The starting design was a 119-residue nanobody (VHH) modelled against a largely helical face of transcription factor Pcc1 from Giardia intestinalis. All structures were predicted, and every outcome reflects a computed score for the interface, with no experiment to confirm it. Numbering is sequential along each chain, not by an antibody scheme.

Target: MSSGKHFSGALTLALSSSEEVDVLVKSLQGGVSLDAADTVTFSVEDTTVTVLIRASTLKQLRKMYGSYCEAADLVLETISRLGKTTIKN

Starting nanobody: QVQLVESGGGLVQAGGSLRLSCAASGSIFGFLIAGWYRQAPGKQRELVATILVFDYILYADSVKGRFTISRDNAKNTVYLQMNSLKPEDTAVYYCRHPPFKDPRFSRYWGQGTQVTVSS

Backbone model:
Amino acid sequence: MSSGKHFSGALTLALSSSEEVDVLVKSLQGGVSLDAADTVTFSVEDTTVTVLIRASTLKQLRKMYGSYCEAADLVLETISRLGKTTIKN
Amino acid sequence: QVQLVESGGGLVQAGGSLRLSCAASGSIFGFLIAGWYRQAPGKQRELVATILVFDYILYADSVKGRFTISRDNAKNTVYLQMNSLKPEDTAVYYCRHPPFKDPRFSRYWGQGTQVTVSS
Repeated sequence: MSSGKHFSGALTLALSSSEEVDVLVKSLQGGVSLDAADTVTFSVEDTTVTVLIRASTLKQLRKMYGSYCEAADLVLETISRLGKTTIKN
Repeated sequence: QVQLVESGGGLVQAGGSLRLSCAASGSIFGFLIAGWYRQAPGKQRELVATILVFDYILYADSVKGRFTISRDNAKNTVYLQMNSLKPEDTAVYYCRHPPFKDPRFSRYWGQGTQVTVSS
């Protein structure tokens, strides 16, 4: 199995609803494929999403982490600025 | 030299249509999400349309029903079809297509594409 060093980081996002969690997770699951050894794992507890990023180098980890932060920012801005048109039940 | 390139702007009379394109060079480096922003002179840049996933496409109230965002995953290109244009739609339009951390991508919003709607 894996025998080399791995570097990891996590992005934790506390959201307001399961609908927001679903949108965020689906939006980020198509993330960047940079190296076959790199992995991204999503876990959800209540309405908190954790994005665990593993990479073979710190440089790669920083790149992946930054990319996921940029993508999450667009999702969160969309929910905040455009989501008022969502029909509630 | 890997950048987001917006195109398709121009001068159009009110009621007209334009189709903006946003192409990313380098085929596999981003999420399947994108947004269009605009900035008029003297105003803050605003988000006008976002495609997050196939089922989640959202618009600002000011453009709803007139603008349509779409994407072509094979070409890694995002489009904004703008119909029934109004003078208040005059702005520089920018696309955002995460991720942006490749050194060959600028962190700037790019040059954008000018849309000018005359009455």

In CDR1, F31 lay among target L28, G31, S67, Y68 and A71. The binder's I33, T50 and P98 surrounded target L74, while its R96 formed salt bridges with target E70, D73 and E77. Framework residues Y37 and L47 met the target around E77.

The first mutant, A34->I/P98->R, changed a CDR1 alanine that grazed target L74 and a CDR3 proline resting on target E70, A71 and L74. It was far inferior by the score and gave no reliable pose. Arginine might suit the nearby acids, but both replacements probably demanded too much room.

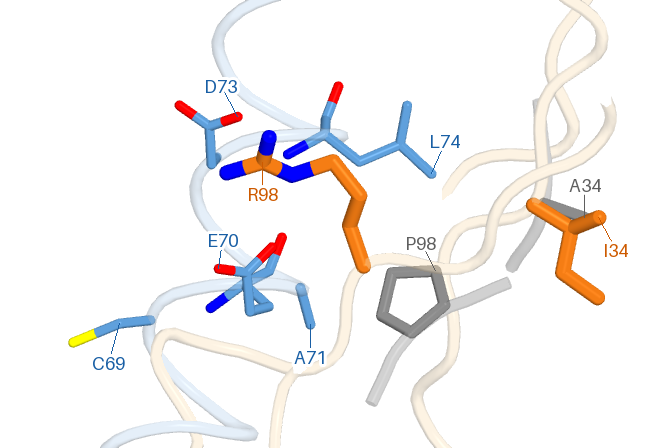
A34->I/P98->R laid onto the starting pose near target E70, A71 and L74, with old side chains gray, new ones orange and target residues blue. Here and below, any dashes link polar atoms that lie close in one sampled model; only those that persist from model to model count as bonds in the text.

In F29->L/F31->Y/T50->A, the binder's F29 had brushed target V32, F31 had occupied the site beside target Y68, and T50 had hydrogen-bonded to target T78. The score was far inferior, and the complex could not be modelled with confidence. Alanine cannot make that hydrogen bond, and tyrosine may have pushed a hydroxyl into mostly nonpolar surroundings.

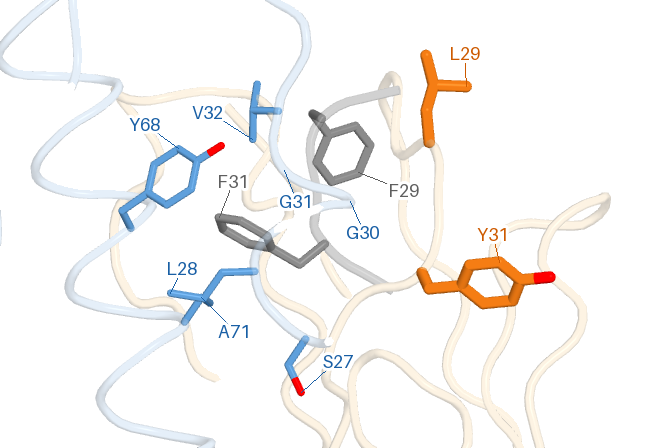
F29->L and F31->Y laid onto the starting pose near target L28, V32 and Y68.

F29->M/G30->Y/I33->K altered three CDR1 residues: F29 at the edge of target V32, G30 with no steady partner, and I33 against target A71 and L74. This mutant proved far inferior, without a dependable pose. A charge on a hydrophobic patch was a plausible cause, as was the loss of glycine's backbone freedom.

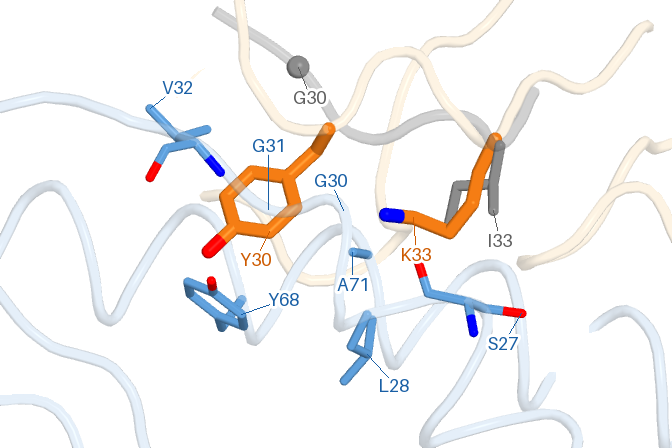
G30->Y and I33->K laid onto the starting pose near target S27, L28 and A71.

F29->L/G35->P/L52->M replaced binder residues that only skimmed the target: F29 at V32, G35 at L74, and L52 at V23, S27, V75 and T78. By the score it was far inferior, and its placement was uncertain. Such light contacts explain little, though proline may have disrupted the nanobody's strand at position 35.

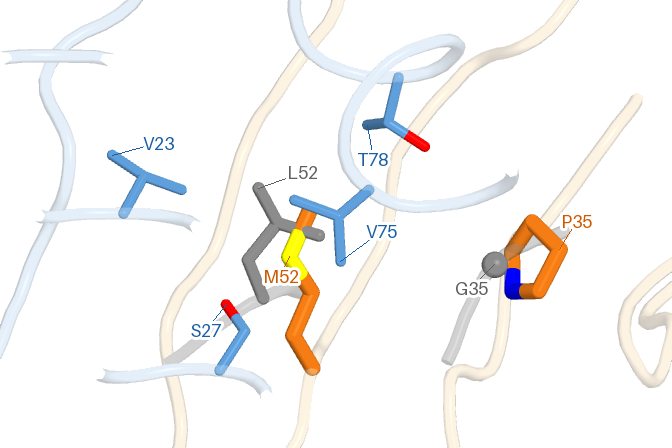
G35->P and L52->M with target V23, S27, V75 and T78.

F31->Y/L52->W enlarged the binder's ring beside target L28 and Y68, and its leucine near target S27 and V75. The result was far inferior, and no trustworthy pose emerged. Either larger side chain could have held the two surfaces apart.

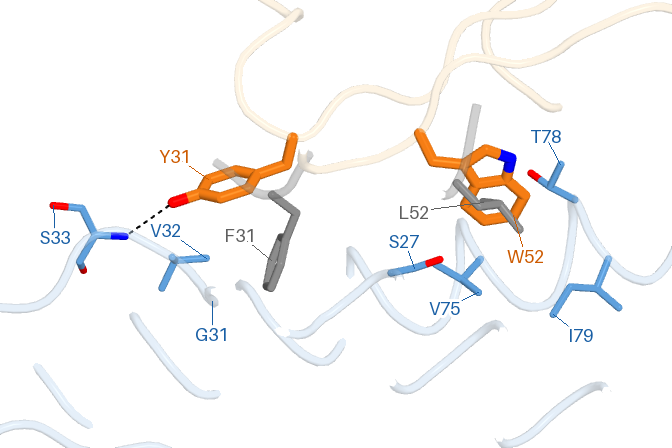
F31->Y/L52->W with target S27, V32, V75 and T78.

In V53->P/R104->L, the CDR2 valine had leaned on target K26 and S27, whereas the CDR3 arginine had no lasting contact. The mutant was superior by the score and became the baseline. P53 lay against target S27 and G30, and L104 still had no partner. Binder F31, L32 and Y56 gained target V32, G31 and N89, respectively, while I33 lost target A71. Proline may have stiffened CDR2 in a favorable shape, although neither substitution was tested alone.

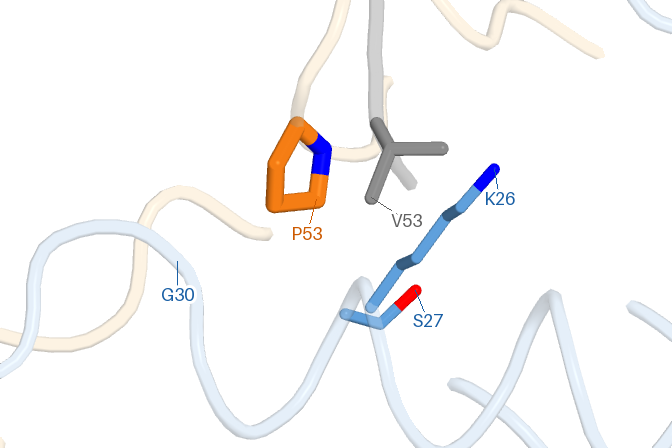
V53->P with target K26, S27 and G30.

I33->T/A34->L/D102->G changed the binder's I33, now against target S27 and L74, A34, at the fringe of target L74, and D102, which shared a backbone hydrogen bond with target S67. Compared with the new baseline it was far inferior, with no settled pose. Threonine offers less hydrophobic surface, leucine may have crowded position 34, and glycine could have loosened CDR3.

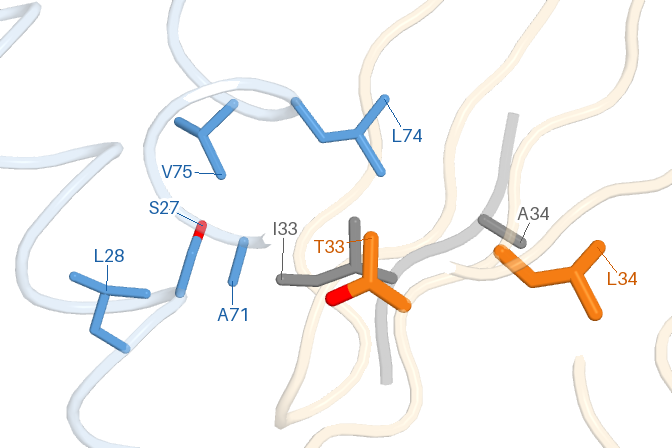
I33->T and A34->L with target S27, A71 and L74.

I33->V/L52->Y trimmed the binder's isoleucine on target S27 and L74 and put a ring in place of the leucine bordering target V23, S27 and V75. The score came out far inferior and the pose unreliable. Valine may have left a gap, or tyrosine may have been too large.

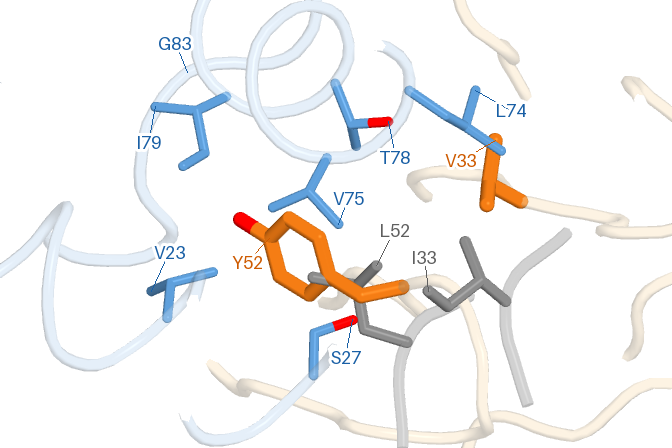
I33->V/L52->Y with target V23, S27, L74 and V75.

F100->S/R107->T removed a CDR3 ring contacting target V32, L34, S67 and Y68, and an arginine paired with target D73 and E77. The score was essentially unchanged, so the baseline stayed. S100 hydrogen-bonded to target E70, T107 had no regular partner, and binder R96 lost its salt bridge to target E70. New contacts from binder P99 and P103 around target S67 suggested that the loop had compensated by rearranging.

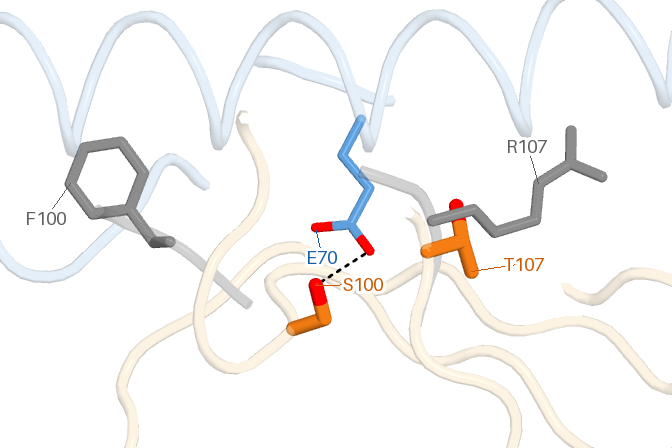
F100->S/R107->T near target E70, with the old binder laid onto the new pose.

In F54->I/Y59->I, both in CDR2, F54 had rested on target K26 and Y59 had just reached target L82. This mutant was inferior by the score. I59 kept the faint contact, but I54 made none consistently, and binder Y56 and K101 lost target N89 and M64, respectively. A flat ring probably covered the lysine's hydrocarbon stem better than a shorter, branched chain.

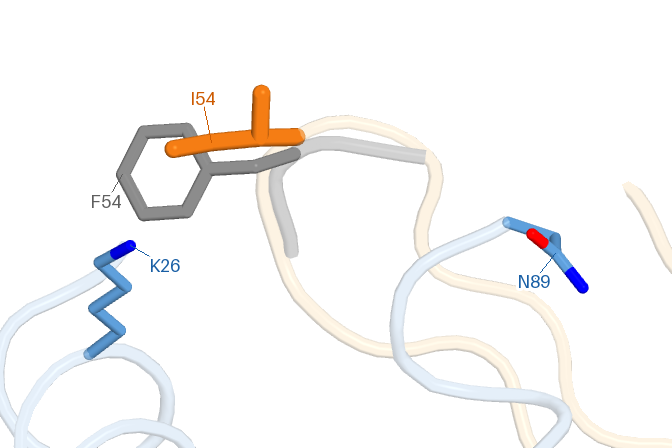
F54->I with target K26 and N89.

F31->N/D55->R/F100->L exchanged the binder's F31, set among target L28, V32, S67, Y68 and A71, its D55, marginally near target K88, and its F100, spanning target V32, L34, S67 and Y68. The score judged it inferior. N31 and R55 had no steady contacts, L100 retained only target S67, and binder K101 lost a salt bridge to target D35. Removing both rings likely left the patch around target V32 and Y68 uncovered.

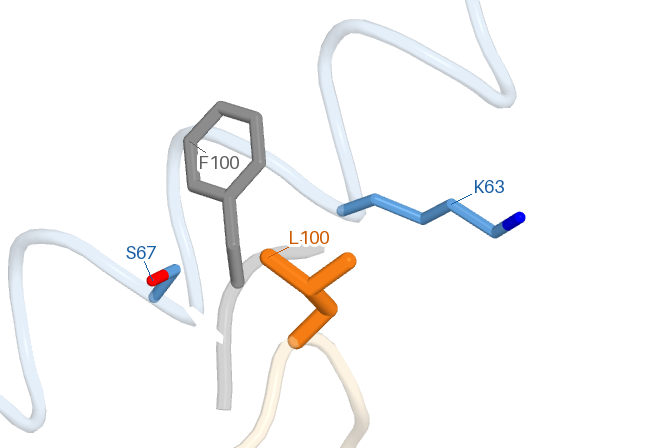
F100->L near target K63 and S67, with the old binder laid onto the new pose.

F100->V/R107->S again replaced the binder's ring by target V32, L34, S67 and Y68 and its arginine bridging target D73 and E77. It scored about level with the baseline, which was retained. V100 touched target V32 and made a backbone hydrogen bond with target S67, while S107 only grazed target E70. Neither the ring nor these salt bridges appeared essential.

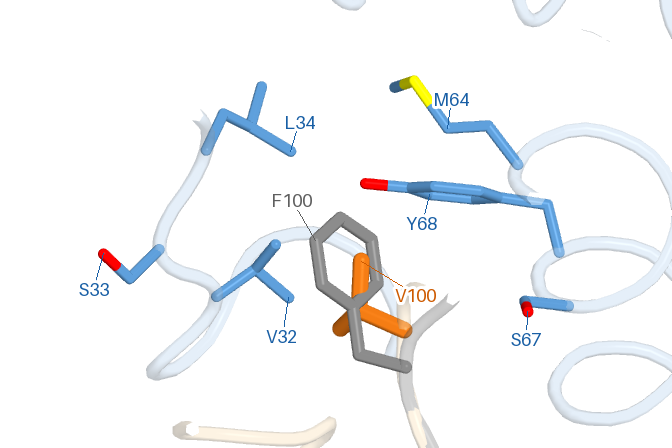
F100->V with target V32, L34, S67 and Y68.

In L52->P/Y56->W, binder L52 had lightly touched target V23, S27 and V75, and Y56 had hydrogen-bonded to target K26 while lying on target I87 and N89. The mutant was far inferior, and its pose shifted. P52 met target T78, and W56 sat among target E19, E20, V23, I79 and L82, but framework Y37 and L47 lost their packing on target E77 and T78. A reshaped CDR2 may have gained contacts at the expense of the central ones.

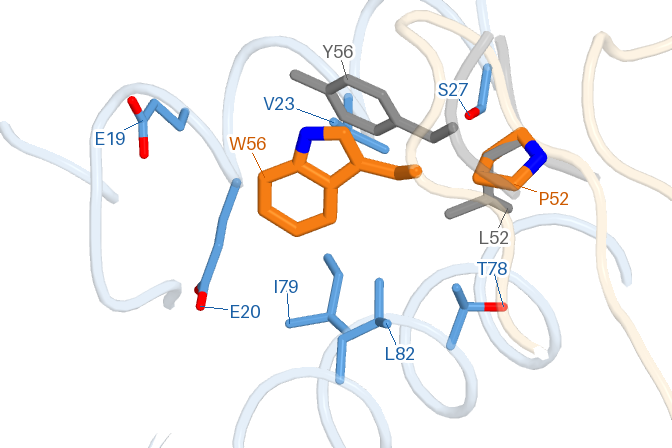
L52->P/Y56->W near target E19, V23, T78 and L82, with the old binder laid onto the new pose.

Y56->I/I57->K/P103->Y changed the binder's tyrosine by target K26, I87 and N89, with I57 and P103, which had only skirted target T86 and target R62 and K63, respectively. The score found it superior, and it became the baseline. I56 kept only target I87, K57 had no stable contact, and Y103 settled against target E70. The new ring may have added useful surface while isoleucine sufficed at position 56, but their contributions could not be separated.

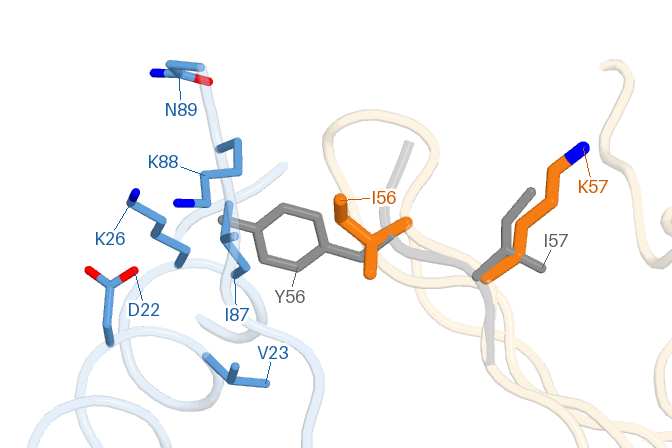
Y56->I and I57->K with target K26, I87 and N89.

A34->L/F100->I enlarged the binder's alanine near target L74 and replaced its ring on target V32, L34, S67 and Y68. Against the updated baseline it was far inferior and lacked a credible pose. Since position 100 had earlier accepted serine and valine, crowding at position 34 seemed the likelier cause.

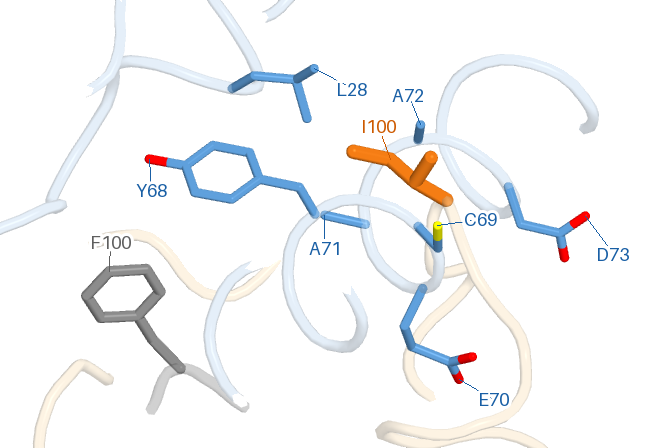
F100->I laid onto the baseline pose near target L28, Y68 and A71.

In L32->F/P98->V, the CDR1 leucine had covered target G30 and G31, and the CDR3 proline target E70, A71 and L74. The score was far inferior, and the nanobody moved. Binder F32 made no steady contact, V98 only brushed target L74, and F31 lost target L28, V32 and S67. Proline's compact, rigid ring may have been needed to seat CDR3, or the larger F32 may have displaced CDR1.

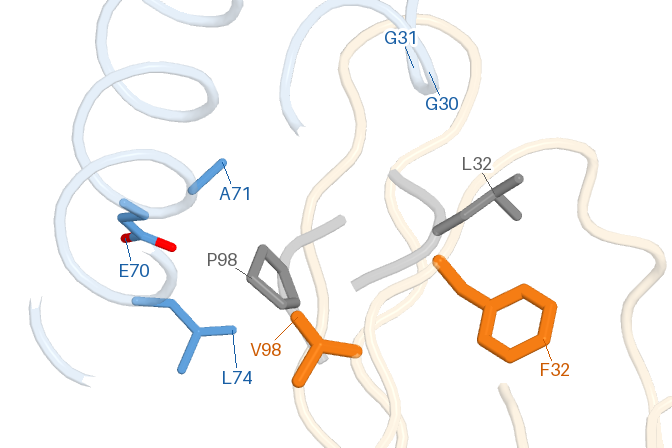
L32->F/P98->V with target G30, G31, E70, A71 and L74.

The best design overall carried V53->P/Y56->I/I57->K/P103->Y/R104->L. It was superior to the start by the score, and its predicted interface was confident.

Final nanobody: QVQLVESGGGLVQAGGSLRLSCAASGSIFGFLIAGWYRQAPGKQRELVATILPFDIKLYADSVKGRFTISRDNAKNTVYLQMNSLKPEDTAVYYCRHPPFKDYLFSRYWGQGTQVTVSS

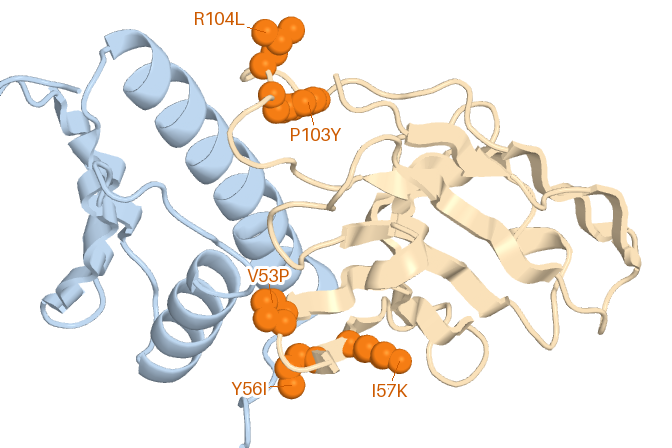
The final complex, with the target pale blue, the binder pale orange and side chains that differ from the start as orange spheres.

The predictions favored a close, mostly nonpolar fit at the center: binder F31 against target L28, V32, Y68 and A71, I33 and P98 on target L74, and L47 and L58 over target T78 and L82. Polar support came from binder T50 at target T78, and from Y37 and the positively charged R96 at the target's acidic E70, D73 and E77, although Y37, L47, L58 and R96 were never varied. At the rim, the preferred binder had proline at 53, aromatic rings at 54 and 103, and isoleucine at 56, while positions 100 and 107 accepted smaller residues together.

The predictions argued against enlarging binder A34 or replacing F31, I33, L52 or P98, with the caution that every mutant combined substitutions. Light contact did not mean free space: all mutants altering A34 or L52 were far inferior by the score, whereas both gains came from changes around the edge of an intact center.